The target is a DUF6927 domain-containing protein from uncultured Rhodoblastus sp.

Target sequence: MGWIFDYEKLTKESPAQRIARELTFETETHKSTPLATATVGNVVYAAVRREIKNSNKTFVFCAVVLFKNSEKDGFGTKFMDESAGPCAIDCPERIIKLLSPVDEIPNSSYAADWRARVEAARKTRNDLRSMSPGDIVRISHPVNFAGGPSNVDAFRFIERVRRTLIFAPLAQPNFRCRLTRYALDGATVEKAQAAIAVDAPPVASEPARIGA

Starting minibinder: SEIISEGFFRFEYENGRLTDIEILKPRDPDDPEFRAAIEEAFELVEEAGARSEDVSVRFAIRASEPDADERGERIAEAFDARGYRVKYNILPD

In silico complex, binder last:
Amino acid sequence: MGWIFDYEKLTKESPAQRIARELTFETETHKSTPLATATVGNVVYAAVRREIKNSNKTFVFCAVVLFKNSEKDGFGTKFMDESAGPCAIDCPERIIKLLSPVDEIPNSSYAADWRARVEAARKTRNDLRSMSPGDIVRISHPVNFAGGPSNVDAFRFIERVRRTLIFAPLAQPNFRCRLTRYALDGATVEKAQAAIAVDAPPVASEPARIGA
Amino acid sequence: SEIISEGFFRFEYENGRLTDIEILKPRDPDDPEFRAAIEEAFELVEEAGARSEDVSVRFAIRASEPDADERGERIAEAFDARGYRVKYNILPD
Repeated sequence: MGWIFDYEKLTKESPAQRIARELTFETETHKSTPLATATVGNVVYAAVRREIKNSNKTFVFCAVVLFKNSEKDGFGTKFMDESAGPCAIDCPERIIKLLSPVDEIPNSSYAADWRARVEAARKTRNDLRSMSPGDIVRISHPVNFAGGPSNVDAFRFIERVRRTLIFAPLAQPNFRCRLTRYALDGATVEKAQAAIAVDAPPVASEPARIGA
Repeated sequence: SEIISEGFFRFEYENGRLTDIEILKPRDPDDPEFRAAIEEAFELVEEAGARSEDVSVRFAIRASEPDADERGERIAEAFDARGYRVKYNILPD
């Protein structure tokens, strides 16, 4: 329904190049020109200049394009944007700063919500990046884990392994729970208190537990 | 009120609105059967009228399973890229 598959599977273009080509067009009523792209995981964010010929209006908005490679169906894309539809929010600042003011974007209330979420995600990401073992992360809505604790809203940060953040629930510290950035949306970080060293809890016991 | 799938997922509803997905069989996302099931789950969420940002995805993998940490990360990334709230455990045996 929302996925479009590219019949030409042999192209050597990157996902960003293919999507930029699809975002480049001119019709009787509109002209579309991508100004910049950024690839984050399976998402291409594009700052796109749109010209509406009848009104002589021009604005720059963010296209948010999911992509996938399918051995059966080839390169697939799902086109969304900041003004319509659910959109990923890990948009780089270099794309954001190219966009027109939100009140110039069609459906400006939706676009304003998306941009606010992007900024909040950036703030949370910065806070999470600066965490040290022992810091406390709190979330506003308690969560349930498969095979694990229920109704959990507070965690002690344990360690970062590659891109994964690992936490221990304060109430059940034997669990090791992982949450992605959207699950941590709106989270707050409390630095460990006092000169007493950060209790990097069970780091010694965790490695002894089979990690090797 | 929840709907239990026989396949890879359990879909949970509150007041008729889809809120949670549990992955019952968390395989590698490159497994063709699991990849197809993931795509069907994405479509079901859209057909239900739910926004991915309002849907949580959860799963657990036993630490003794092959490549548990890496598989968990790949599953989480597949859903996270679509805006889902992903949370999971690597459970000790």

All structures and changes in binding described here are computational predictions, and none has been checked by experiment.

## Mutant 1

D80T, Y84I and R85E are predicted to weaken binding greatly, and no reliable complex emerges. In the starting design, binder D80, on helix 2, hydrogen-bonds to target T180 and forms a salt bridge with R181. Binder R85, on strand 5, lies against target Y182 and A183 and hydrogen-bonds to the Y182 backbone, while loop residue Y84 only grazes the target. Removing one charge and reversing another plausibly disrupts this patch.

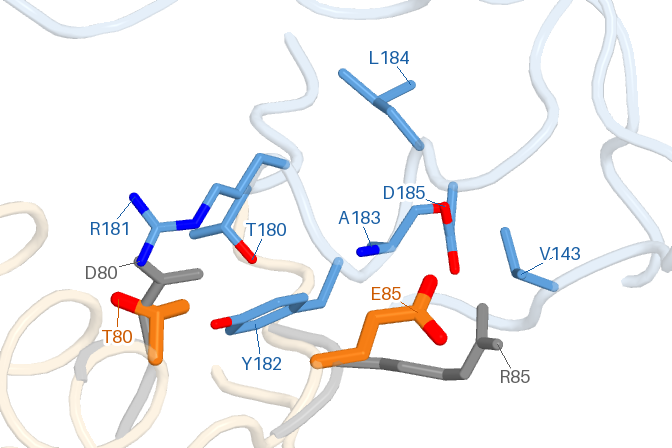
D80T and R85E overlaid on the starting pose near target T180 to A183, with old side chains gray, new ones orange and target residues blue. Only one of the repeated predictions is pictured each time, with dashes for its possible hydrogen bonds; the discussion ignores those that don't recur across predictions.

## Mutant 2

With E39H, A76T, G83A and R85F, predicted affinity falls sharply and the binder's placement becomes uncertain. Binder A76 and G83 have only marginal contacts to lose. Histidine is a poor substitute in the salt bridge from E39, on helix 1, to target K68, and phenylalanine cannot donate a side-chain hydrogen bond as R85 does.

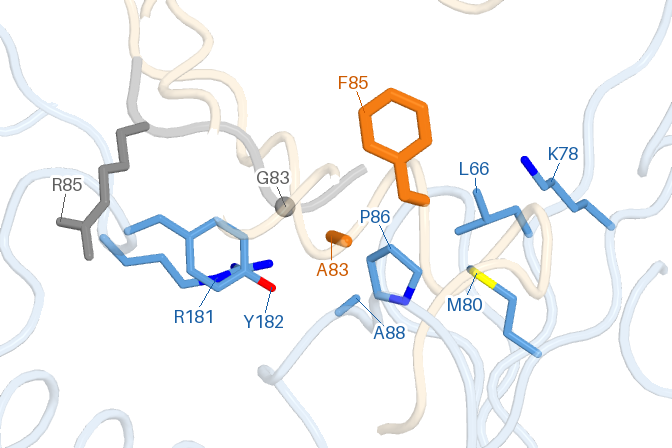
R85F and G83A overlaid on the starting pose, with target R181 and Y182.

## Mutant 3

P26A, D80S, N89I and L91V are expected to reduce affinity severely, leaving no dependable pose. Serine is uncharged and cannot maintain the salt bridge to target R181. On strand 5, isoleucine lacks the amide with which binder N89 can hydrogen-bond to the backbone of target A146. Binder P26 and L91 contribute little direct contact.

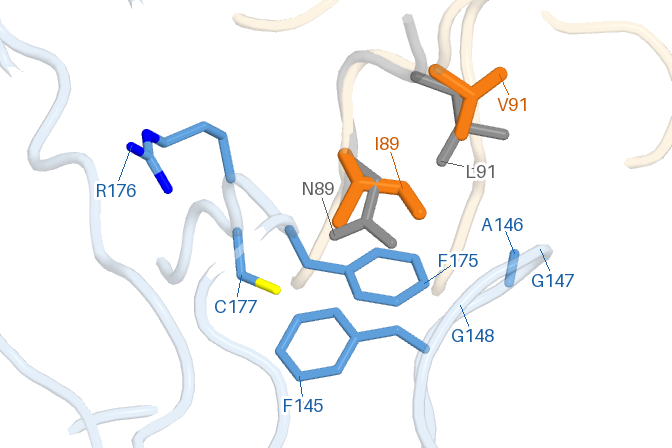
N89I and L91V overlaid on the starting pose, beside target F145 to G148 and F175.

## Mutant 4

The mutant carrying E39Q, E73R, A76V and P92E is predicted to bind far more weakly, with no well-defined binding mode. Binder E73, on helix 2, pairs with target R162 and hydrogen-bonds to T164, so an arginine here would probably meet repulsion. E39Q also removes the charge facing target K68, whereas binder A76 and P92 lie at or beyond the interface rim.

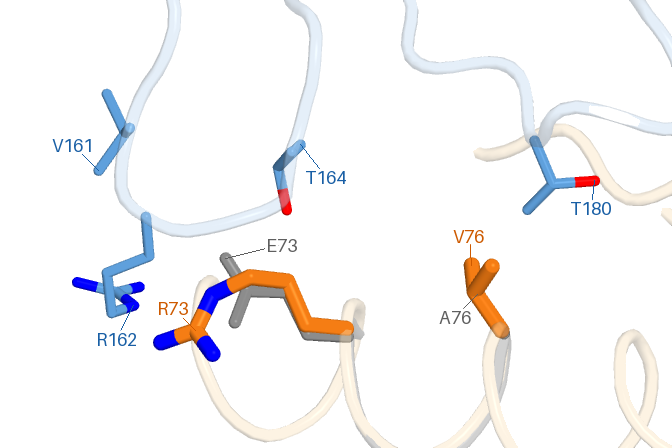
E73R and A76V overlaid on the starting pose, with target V161, R162, T164 and T180.

## Mutant 5

Predicted affinity decreases steeply with Y84F, R85F and Y88F, and the complex cannot be modelled with confidence. Binder Y88 pairs with target R178 through its backbone, which does not require the hydroxyl, and Y84 is peripheral. Loss of the binder's R85 is the likeliest cause, though it is not isolated.

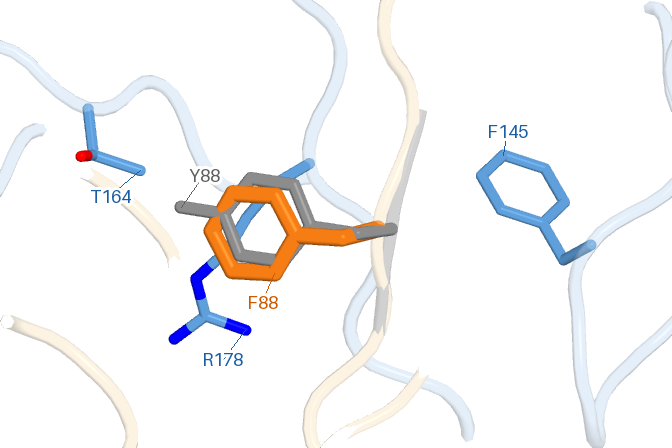
Y88F overlaid on the starting pose, among target F145, T164 and R178.

## Mutant 6

R51F, D69W and K87T leave predicted affinity essentially unchanged. Binder W69, on helix 2, rests against target R178 in place of the aspartate's salt bridge. T87 retains the lysine's contacts with target V143 and F145, adds L179 and hydrogen-bonds to the N144 backbone, while F51 makes no lasting contact.

The binder shifts, losing salt bridges to target K68, K78 and R162 as its E73 gains one with R178. Gains and losses may cancel, and the starting sequence remains the working design.

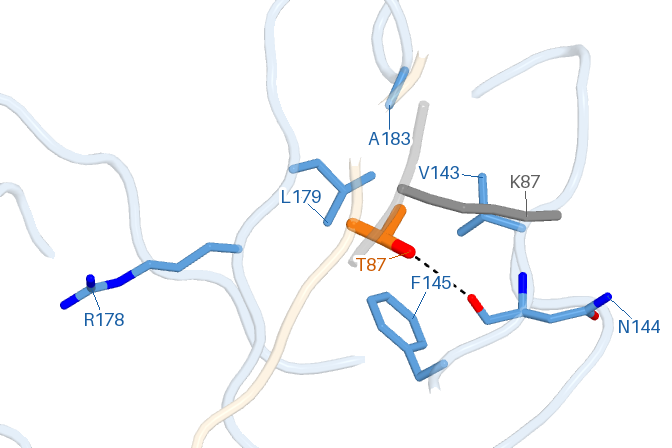
K87T with target V143, N144, F145 and L179.

## Mutant 7

A60F, E73D and R82G are expected to hurt considerably, and no convincing pose is found. Binder A60, on strand 4, sits against target A146, where a phenyl ring may not fit. E73D shortens the side chain that reaches target R162 and T164. R82G removes the one touching target W3 and may also loosen helix 2.

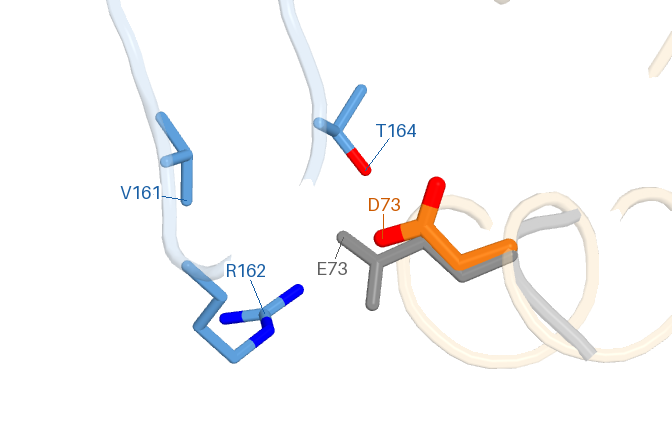
E73D overlaid on the starting pose, facing target V161, R162 and T164.

## Mutant 8

Combining S52A, A60Y and R85Y makes predicted affinity fall a long way, and the docking is unresolved. Binder S52 has no stable contact to lose. Tyrosine at position 60 again places bulk against target A146, and at position 85 a rigid ring may be unable to follow the arginine's path along target Y182 and A183.

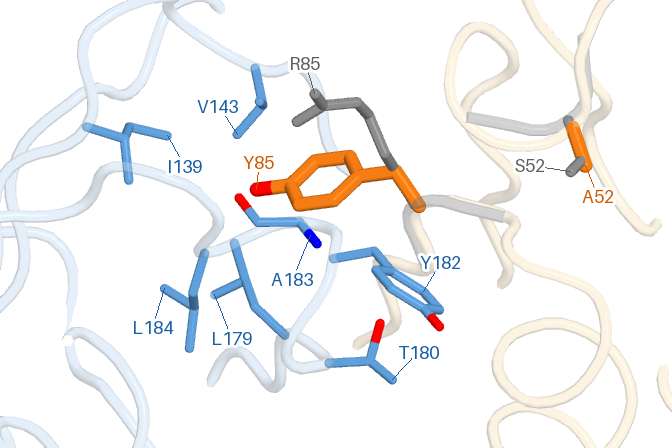
R85Y and S52A overlaid on the starting pose, with target V143, Y182 and A183.

## Mutant 9

R58Y, R82I, R85Y and N89E yield a mutant predicted to bind much more weakly, without a trustworthy pose. Binder R58, on strand 4, and N89 both meet the target's F145–A146 loop, and glutamate, unlike asparagine, cannot donate a hydrogen bond to a backbone carbonyl. With the binder's contacts to target W3 and Y182 also altered, the cause cannot be localized.

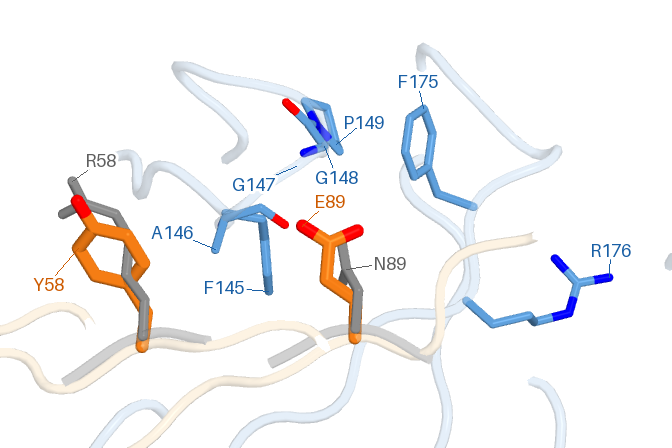
N89E and R58Y overlaid on the starting pose, along target F145 to P149.

## Mutant 10

A large decrease in predicted affinity follows R51E, A60S and E77Q, and the binder finds no settled position. E77Q neutralizes the helix 2 residue that pairs with target R163. A60S adds a polar group at the nonpolar contact with target A146, and R51E reverses a charge near target P86. Even the two conservative changes could therefore be costly.

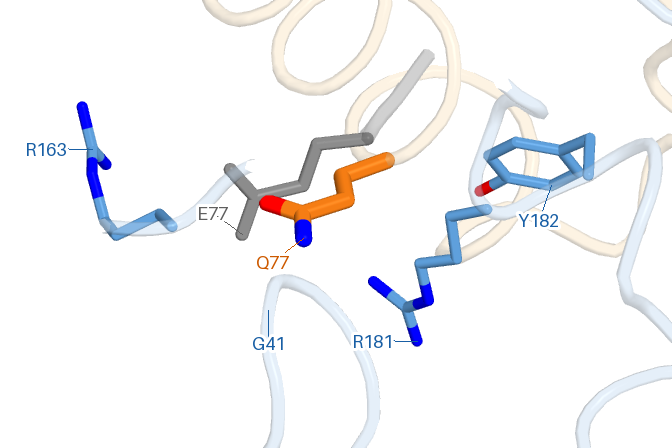
E77Q with target G41, R163, R181 and Y182.

## Mutant 11

E39Q, E77Y and P92Q are expected to reduce affinity greatly, with the modelled arrangement again unreliable. Binder P92 has no persistent contact, but the other mutations remove the acidic partners of target K68 and R163. Both this mutant and mutant 10 lack E77, suggesting that its charge is useful.

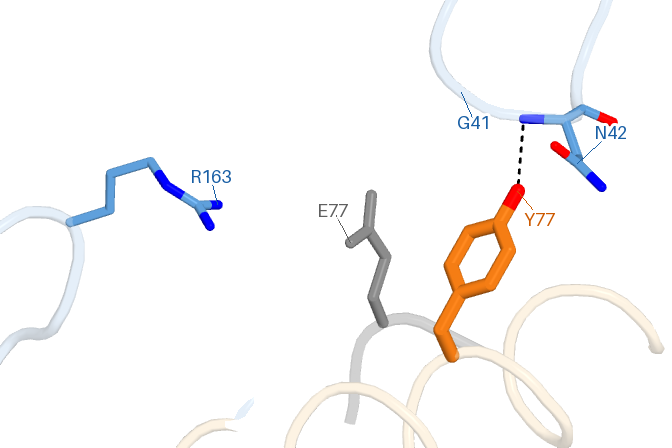
E77Y beside target G41, N42 and R163.

## Mutant 12

Predicted affinity drops markedly with R58K, E70D, D80N and R82G. Binder N80 keeps the hydrogen bond to target T180 but loses the R181 salt bridge. K58 touches target A146 but no longer F145, and G82 gives up W3. The binder's E39 also loses its salt bridge with target K68. A new one from binder D70 to target R162 apparently cannot compensate.

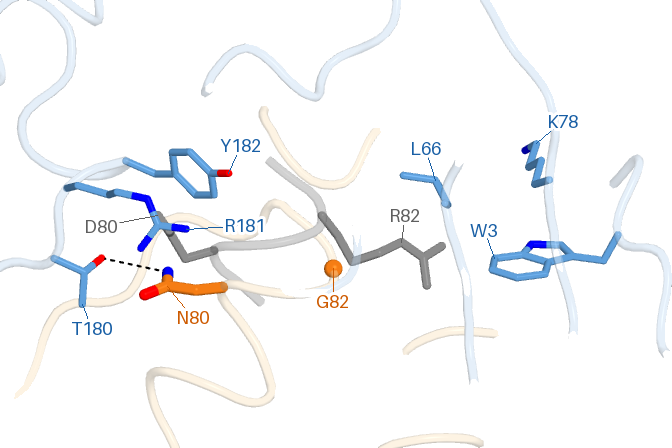
D80N and R82G with target W3, T180, R181 and Y182.

## Mutant 13

With E39Q, E46D, F59Y and D80E, the binder is predicted to bind far more weakly and cannot be docked reliably. On helix 1, E39Q removes the charge opposite target K68 and E46D shortens the reach to K78. Binder F59 only brushes target A146. D80E preserves charge, so if it contributes, side-chain length also matters beside target T180 and R181.

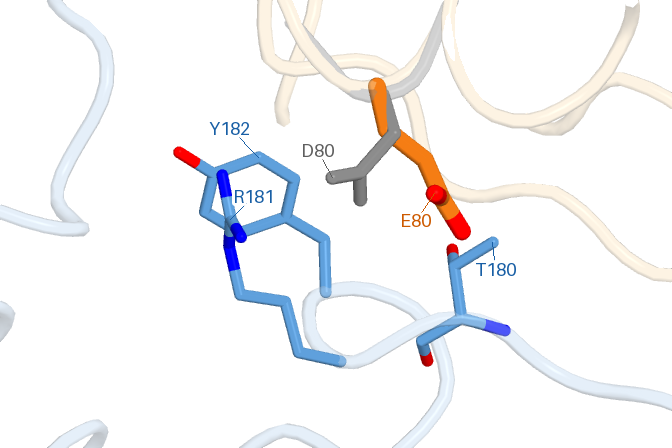
D80E overlaid on the starting pose, against target T180, R181 and Y182.

## Mutant 14

R71Y, N89S and I90V are expected to hurt substantially, and no clear pose results. Binder R71 makes no steady contact. The strand 5 mutations shorten two side chains, N89 against target F145 and A146 and I90 against R178, which may leave this edge of the interface underfilled.

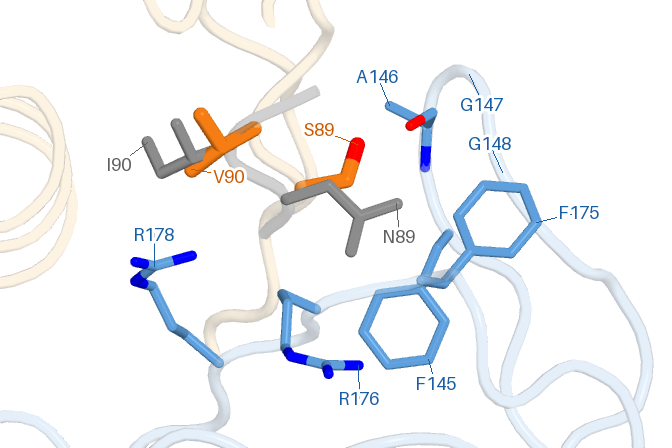
N89S and I90V overlaid on the starting pose, near target F145, A146 and R178.

## Mutant 15

Predicted affinity rises with D69E, A81D, G83H and Y88F. Two marginal binder positions now engage: D81, on helix 2, forms a salt bridge with target R163, and loop residue H83 contacts V40 and Y182, hydrogen-bonding to the latter. The longer E69 lies along target R178 and keeps its salt bridge. F88 preserves the backbone pairing and adds contact with target T164, making Y88F a less likely culprit in mutant 5.

Binder E46 leaves target K78 to replace E39 as the salt-bridge partner of K68, and binder E70 takes over from E73 at target R162. No mutation can be credited alone, and all four enter the working design.

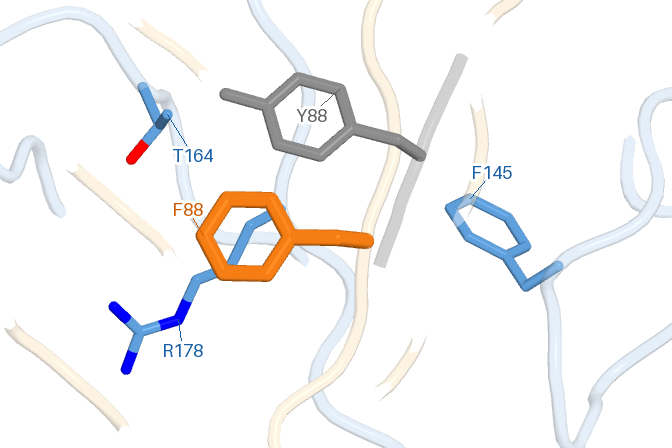
Y88F among target F145, T164 and R178.

## Mutant 16

Relative to the new working design, E46L, R51Q, R74E and L91P are expected to reduce affinity sharply. Binder L46 trades the salt bridge with target K68 for contact with W3 and K68. Binder R51 now lies against target P86 and C87 and hydrogen-bonds to the C87 backbone, and glutamine loses these interactions. E74 and P91 make no stable contact, and proline may distort strand 5. The pose shifts, separating binder A60 from target A146.

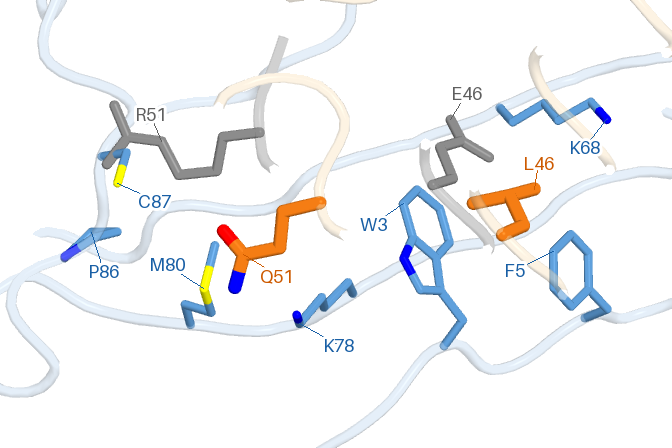
E46L and R51Q with target W3, K68, K78, P86 and C87.

## Mutant 17

E53D, F59Y, E69Q and Y84K lower predicted affinity drastically, and no credible complex is obtained. E69Q removes a salt bridge to target R178, although mutant 6 tolerated its loss in another context. E53D shortens a loop residue touching target A88, and binder F59 and Y84 are marginal. These contacts do not readily explain so large an effect.

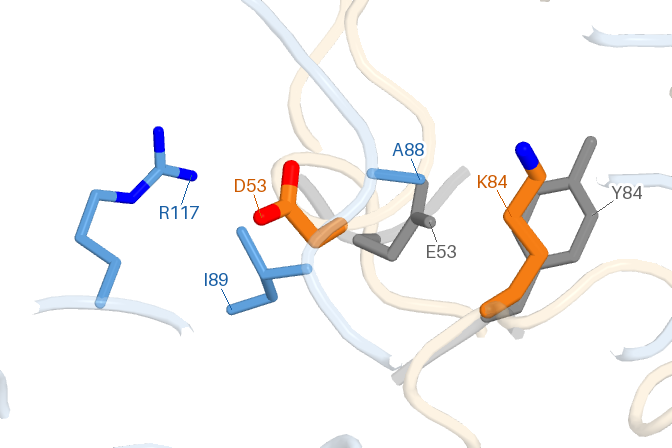
E53D and Y84K overlaid on the working design's pose, with target A88, I89 and R117.

## Mutant 18

The mutant with E46Y, E73I and L91H is predicted to bind much more tightly. Binder Y46 exchanges the salt bridge to target K68 for contacts with L66, K78 and M80, and neighboring binder F42 now meets target W3, N42 and L66. An aromatic ring seems to suit this largely nonpolar surface.

Binder I73 gives up the glutamate's hydrogen bond to target T164 and salt bridge with R178 but stays against V161 and T164, suggesting that nonpolar contact suffices here. H91, like the leucine, only skims target G147. The individual contributions are unresolved, and all three mutations are kept.

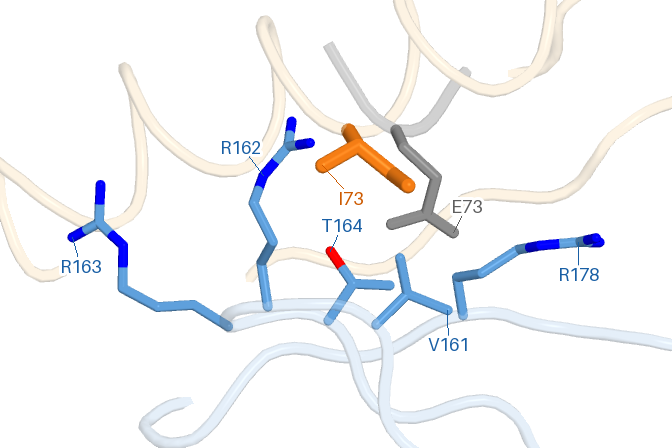
E73I with target V161 to T164 and R178.

## Final design

Mutant 18 is the best design overall, with a confidently modelled interface and much higher predicted affinity than the start. It carries E46Y, D69E, E73I, A81D, G83H, Y88F and L91H.

Final sequence: SEIISEGFFRFEYENGRLTDIEILKPRDPDDPEFRAAIEEAFELVYEAGARSEDVSVRFAIRASEPDAEERGIRIAEAFDDRHYRVKFNIHPD

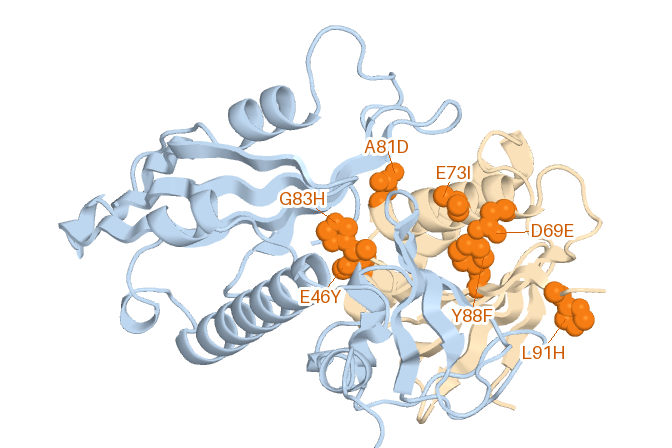
The final complex, with the target pale blue, the binder pale orange and side chains that differ from the start as orange spheres.

The predictions favor a binder whose strand 5 pairs, through the backbones of V86 and F88, with target T180 and R178. Around this pairing they favor binder R85 against target Y182, N89 at the A146 backbone, I90 against R178 and a small nonpolar residue at position 60. Acidic residues at binder positions 69, 70, 77, 80 and 81 complement target R178, R162, R163 and R181. Less polar surfaces appear to suit rings or aliphatic groups: binder F42 and Y46 over target W3, L66 and M80, I73 against V161, and H83 by V40 and Y182.

The predictions disfavor replacing binder D80, R85, N89, E77 or A60, even conservatively, and placing positive charge opposite the target's arginines. Because every mutant combines several mutations, these preferences remain inferences.